The target is a DUF3908 family protein from Priestia megaterium.

Target sequence: MAYTFGEFKEEVKNRNFFGRQKYVSIVEDIQKLYDESTIKFFYPKNLTNDKEKELYIFFQDGYLLIQVDGQPQNKYQHYYCKPVSKTLVTSEYGVEELKVEFNNSQTLIFNDLADSNSEWRAEYTDYIKELYKII

The binder is an antibody Fv, with this starting sequence: VH: EVQLVESGAEVVKPGASVKMSCKASGYTSTLEFMHWIKQTPGQGLEWIGAIGFFRGTASYTQKFKVKATLTSDKSSSTAYMQLSSLTSEDSAVYFCARPALDNHGGLDYWGQGTSVTVSS VL: DIVMTQSPASLTVSLGQRATISCRASKSLYSNDNNYLHWYQQRPGQPPKLLIYLASKLASGVPARFNGSGSGTDFTLNIHPVEEEDAATYYCQHTLQIPTTFGSGTKLEIK

A model of the two together, with the target as the first chain:
């Protein structure tokens, strides 16, 4: 199982957490701007690969996308939307990909390998399965 | 600057066990996995498995599931491999290695290797 | 398990010429715009060194005379121009899935 938001918050406090400094300010902003009890799910893309980091936080009314890069600014976008369809692709290794289409024409794709790496793939497979259940 | 330092060479008897270590220094993270690779003289590289520092999750090539036990200690950034019931076929150099987080599993950092010699 | 087949097992190349090493996977390594295939150089008495990751990207500090290409199941490492320091054994590796596996290696000798 990959990180819950609570686990991510605790790991960010650890001096050994990779890239710690850029995530400290993000966790603090989330705590200031949101009631943590309303968070339904946390899905971090690309923490373990070289793609731009994208943190997804799901709420009852839609989702928050936080774009984390090496720039001086972080971008927070809250989308107010409802799912209209969700599609799983599975294999002998479990759940590989989830595609969610929303009523605001946004499409999100979550993929176990692409959003992580070969080491974390199994954790992300479980993460995608849990996300499918709650979205 | 990441450096991986392995424990010293081992000369052991058949049937014994050996436990070797790999300590990461410089930049460390709980997101990392440490990989273990076997190299016998004149032979290629065999991936043994990998061990995570966050949850201690281990994965193995089937051939090594009984032979090897991988553990980690995140507080010291040290990974361990124990080889059991040693035979002459276990005589090899054992490398620890890990990727940089940004290269999708390509093993950028390698230890110097631990030589294990199983002899009567 | 994915089988990685390298060829040739060894080759001898004159200084300044081109060395070409092939790696074939038993299953496509292409997923989500990436080929999960890496190349390593190992000089005698040293650990392997990462040269190329994701089929074609140079690892940090690797000279541009090393070039990786290919997609899916067929991959090539080219070294041009070959220099004396390139005498080594070269390995391919996939990281598409667990277990990851290496090719059997290609020994390059410089004449």

The site is mostly loops, with some helix, and mixes aromatic residues (Y3, F17, F18, Y93, W120) with acidic ones (E7, E11, D50, E119). Target residues have no prefix, while H: and L: mark the binder's heavy and light chains, each numbered sequentially. Nothing here is assayed; every structure and effect on binding is a prediction.

## Mutant 1: H:F33→V

Problem: Would H:F33→V, in CDR-H1, make a stronger or weaker candidate?

Solution: Far weaker, the prediction says. H:F33 rests against E119 and W120, whereas the mutant cannot be placed reliably on the target. Short, branched valine probably cannot replace the ring's broad surface.

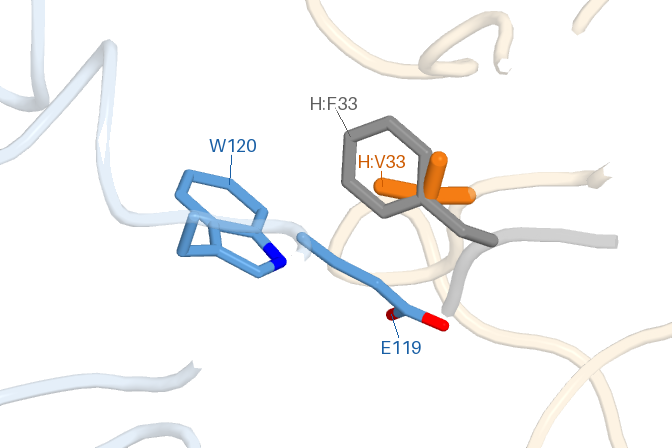
H:F33→V near E119 and W120, with the old side chain gray, the new one orange and target residues blue. Dashes in these pictures mark polar contacts in a single prediction; only those that persist from model to model count as bonds in the text.

## Mutant 2: H:F33→L, L:S31→K

Problem: Are H:F33→L and, in CDR-L1, L:S31→K expected to enhance or reduce affinity?

Solution: They are expected to reduce it. Again no dependable complex emerges. L:S31 only grazes L113, so losing the ring beside W120 is the natural suspect, but the mutations are not separated.

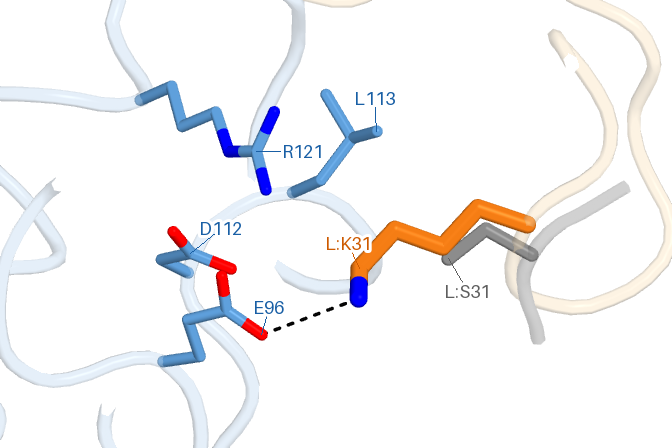
L:S31→K near D112, L113 and R121.

## Mutant 3: H:F54→Y

Problem: Does H:F54→Y, in CDR-H2, gain or lose affinity?

Solution: It loses predicted affinity. H:F54 nestles against Y3, E11 and W120; with tyrosine, the binding arrangement becomes uncertain. Perhaps this spot cannot accommodate the added hydroxyl.

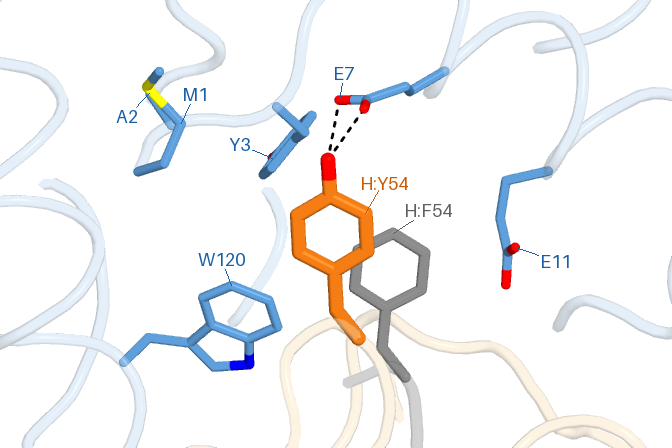
H:F54→Y near Y3, E7, E11 and W120.

## Mutant 4: H:P99→H

Problem: Does H:P99→H, in CDR-H3, hurt or help binding?

Solution: It helps, as modelled. Proline simply lies against E119. Histidine keeps that contact and adds a hydrogen bond, plausibly supplying a donor the carboxylate can use. This becomes the best design so far.

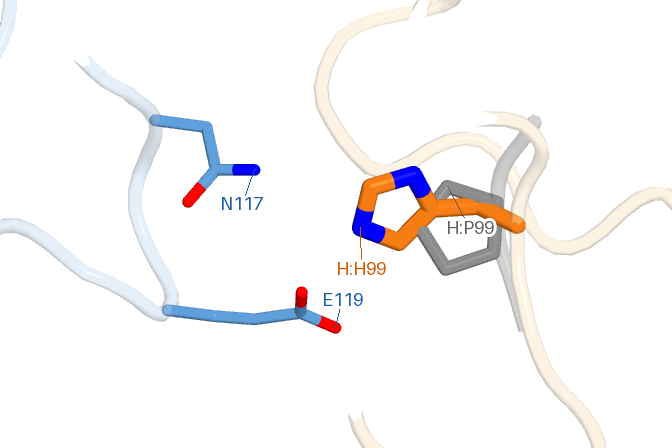
H:P99→H near N117 and E119.

## Mutant 5: H:L31→T, L:L96→Y

Problem: Would H:L31→T in CDR-H1, with L:L96→Y in CDR-L3, make binding worse or better?

Solution: Worse, by prediction. Threonine retains contact with F17 and W120 but trades L47 and T48 for Y3 and F18. Tyrosine adds contact with L113, and the respective backbone hydrogen bonds to W120 and R121 survive. Leucine's longer nonpolar reach may be missed at H:31, though either mutation could be responsible.

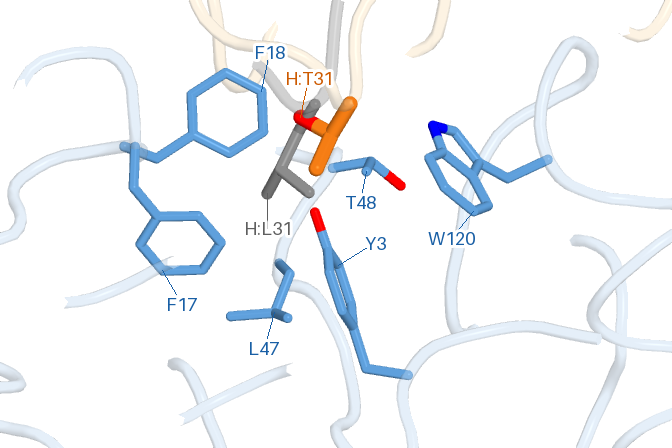
H:L31→T near Y3, F17, F18, L47, T48 and W120.

## Mutant 6: H:F54→L, L:I98→G

Problem: Would H:F54→L with L:I98→G, in CDR-L3, be a stronger or weaker candidate?

Solution: Neither; predicted binding is about equal. Leucine holds Y3 and E11 but lets go of E7 and W120. L:I98 only brushes S118, while glycine makes a backbone hydrogen bond to Y93. A loss and a gain may cancel, and neither mutation is kept.

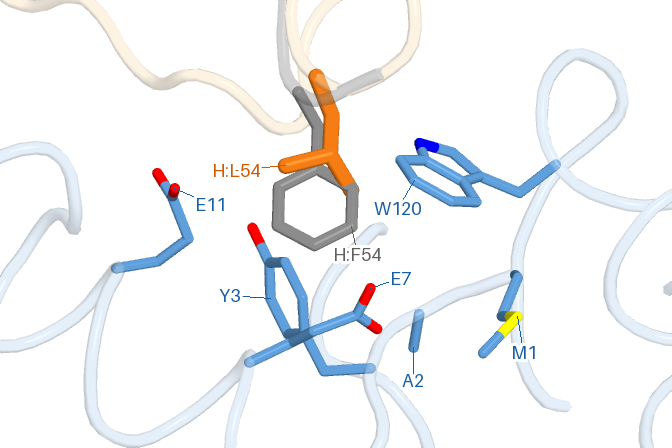
H:F54→L near Y3, E7, E11 and W120.

## Mutant 7: H:D102→T, L:I98→L

Problem: Is H:D102→T in CDR-H3, together with L:I98→L, expected to enhance or reduce affinity?

Solution: It is expected to enhance it. Threonine sits against D50 as aspartate did, presumably without the repulsion between like charges. Leucine exchanges a glancing touch on S118 for packing against E119. Either could contribute, and both join the best design so far.

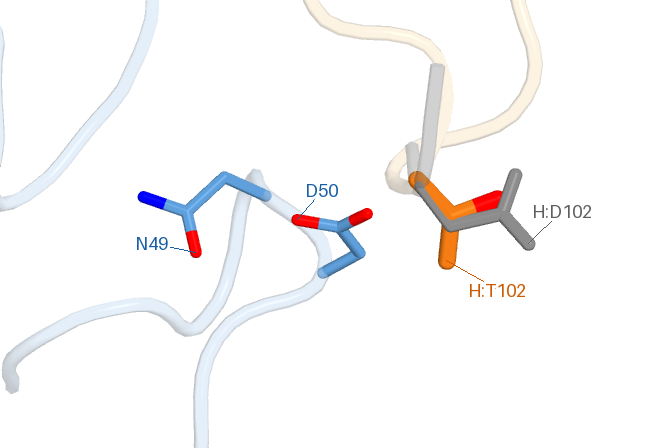
H:D102→T near N49 and D50.

## Mutant 8: H:H99→P

Problem: Does the reversal H:H99→P gain or lose affinity?

Solution: Neither; computed affinity is about unchanged. Proline gives up histidine's hydrogen bond to E119, but H:N103 now makes one, perhaps compensating. Contacts from H:L101 to T48 and H:H104 to N49 also disappear. Histidine stays, although its advantage seems to depend on its surroundings.

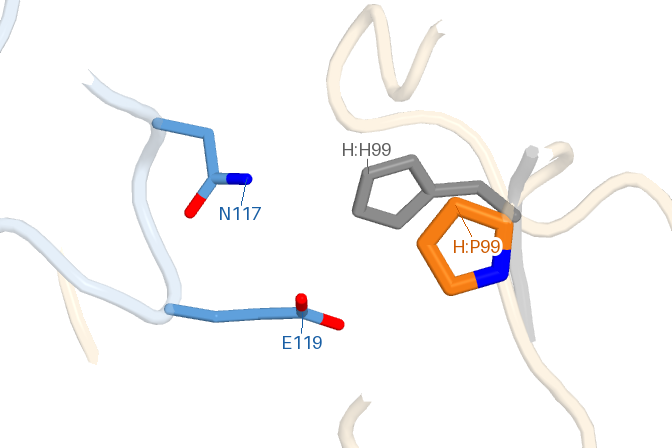
H:H99→P near N117 and E119.

## Mutant 9: H:F33→M

Problem: Does H:F33→M hurt or help binding?

Solution: It is predicted to hurt. Methionine still meets E119 and W120, adding a backbone hydrogen bond to E119. Elsewhere, H:F54 leaves W120 and touches E7, and L:N32 hydrogen-bonds to N111. Considering valine and leucine too, a flat, rigid ring seems to suit H:33 better than these nonaromatic chains.

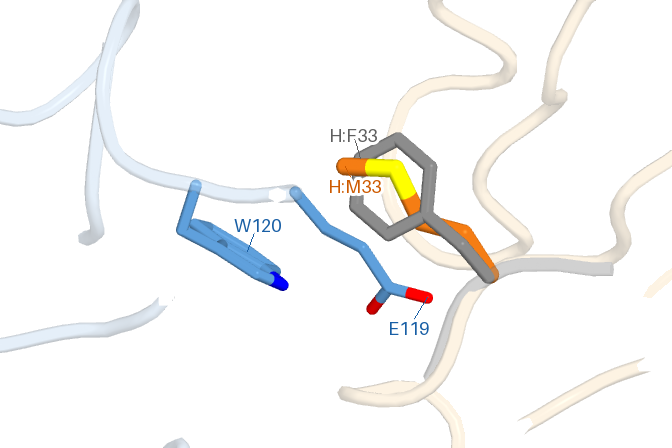
H:F33→M near E119 and W120.

## Mutant 10: H:S29→N, L:L96→P

Problem: Would H:S29→N in CDR-H1, with L:L96→P, make binding worse or better?

Solution: Worse, in the model. Asparagine contacts F18 but loses serine's backbone hydrogen bond with N16. Proline, which has no backbone NH, touches L113 and S118 but loses the bond to R121. L:K27 gains a hydrogen bond to Y93, while H:H104 releases N49 and D50, and L:N32 releases A114. The lost bonds may outweigh the gains, but blame cannot be divided.

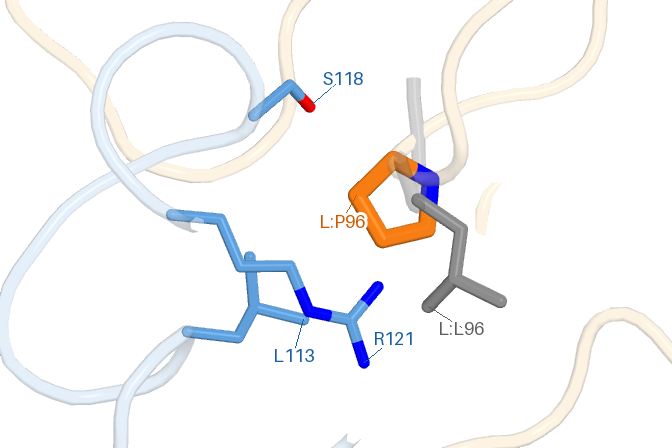
L:L96→P near L113, S118 and R121.

## Mutant 11: H:S29→H

Problem: Would H:S29→H be a stronger or weaker candidate?

Solution: Neither; it is modelled as roughly equivalent. The backbone bond with N16 goes, but histidine lies against F17 and F18 and hydrogen-bonds to the F18 backbone. That looks like an even trade, and serine stays.

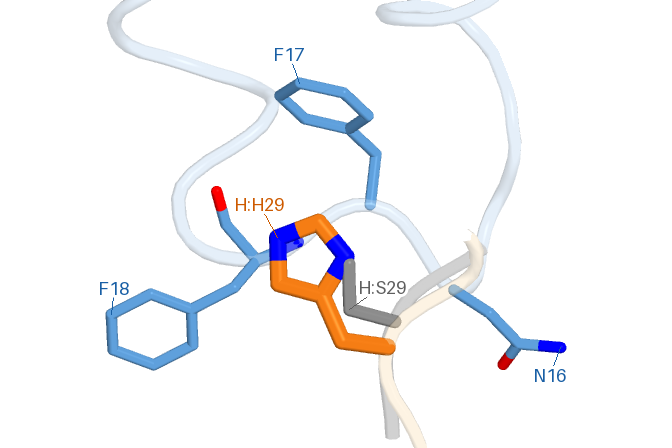
H:S29→H near N16, F17 and F18.

## Mutant 12: H:L101→M

Problem: Is H:L101→M, in CDR-H3, expected to enhance or reduce affinity?

Solution: It is expected to do neither. Both side chains lean on T48, while the backbone hydrogen bond shifts from N49 to D50. These similarly sized nonpolar residues appear interchangeable here, and leucine remains.

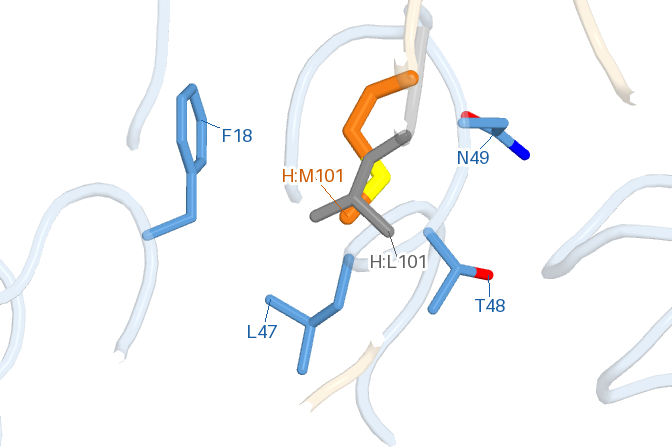
H:L101→M near F18, T48 and N49.

## Mutant 13: H:T30→Y, L:L98→Y

Problem: Does H:T30→Y in CDR-H1, with L:L98→Y, gain or lose affinity?

Solution: It loses a great deal of predicted affinity. H:T30 hydrogen-bonds to E11 and holds N16 through packing and a backbone bond; tyrosine merely rests on E11. L:Y98 keeps E119 and adds S118, while H:F54 gains E7 and L:N32 gains N111. Disrupting the small threonine's polar network is the likelier cause, though it is not tested alone.

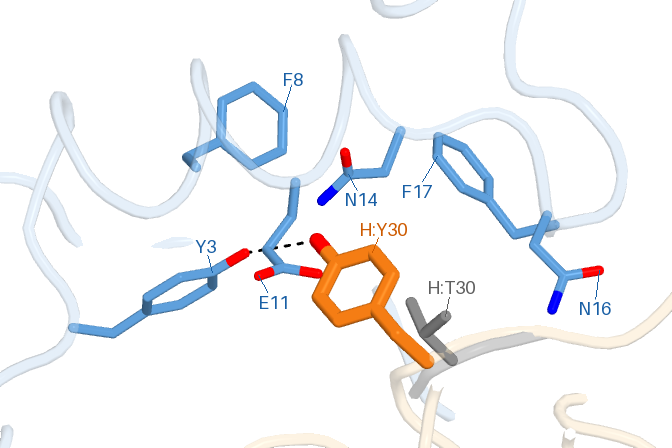
H:T30→Y near E11, N14 and N16.

## Mutant 14: H:H99→P, L:L29→I, L:Q97→L

Problem: Does H:H99→P, combined with L:L29→I in CDR-L1 and L:Q97→L in CDR-L3, hurt or help binding?

Solution: It helps, by prediction, and all three are kept. Proline again drops the hydrogen bond to E119, and neither residue at L:29 steadily touches the target. L:L97 meets Y93 as glutamine did, and its nonpolar surface may suit that ring better. H:R55 swaps a salt bridge with E123 for a hydrogen bond to the M1 backbone, H:F54 gains E7, and H:H104 leaves N49. Proline alone was neutral, which points toward the light chain without singling out a mutation.

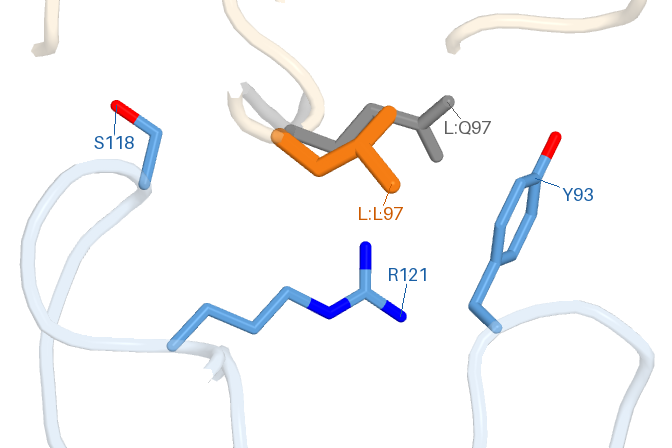
L:Q97→L near Y93, S118 and R121.

## What the target wants

Mutant 14 is the best design overall, with a confidently modelled interface and far better predicted binding than the start. It carries H:D102→T, L:L29→I, L:Q97→L and L:I98→L, with H:99 back to proline.

Final sequence: VH: EVQLVESGAEVVKPGASVKMSCKASGYTSTLEFMHWIKQTPGQGLEWIGAIGFFRGTASYTQKFKVKATLTSDKSSSTAYMQLSSLTSEDSAVYFCARPALTNHGGLDYWGQGTSVTVSS VL: DIVMTQSPASLTVSLGQRATISCRASKSIYSNDNNYLHWYQQRPGQPPKLLIYLASKLASGVPARFNGSGSGTDFTLNIHPVEEEDAATYYCQHTLLLPTTFGSGTKLEIK

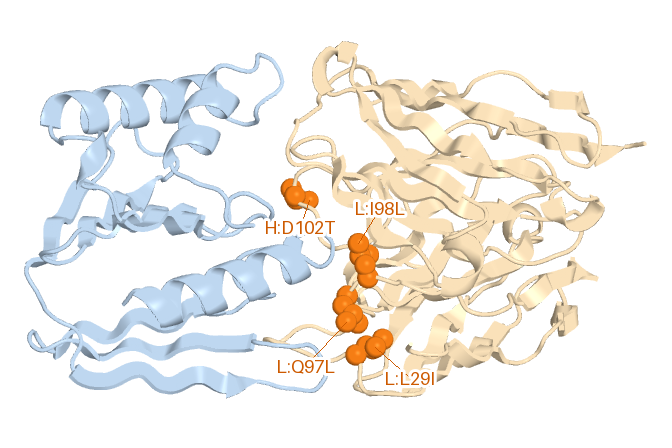
The final complex, with the target pale blue, the binder pale orange and side chains that differ from the start as orange spheres.

The predictions favor nonpolar packing around W120, using phenylalanine at H:33 and H:54 and leucine at H:31. Nearby acids take polar partners: H:T30 for E11, H:H35 and H:N103 for E119, and H:R55 for E7, although only H:30 is varied among these. On evidence from combined mutations, they also favor neutral threonine at H:102 beside D50, and leucines at L:96 to L:98, with a backbone bond to R121 and packing against Y93 and E119.

There is room for histidine at H:29 or H:99, and methionine at H:101. The predictions argue against nonaromatic replacements at H:33 and tyrosine at H:54 and, less directly, against a bulky ring at H:30 or proline at L:96.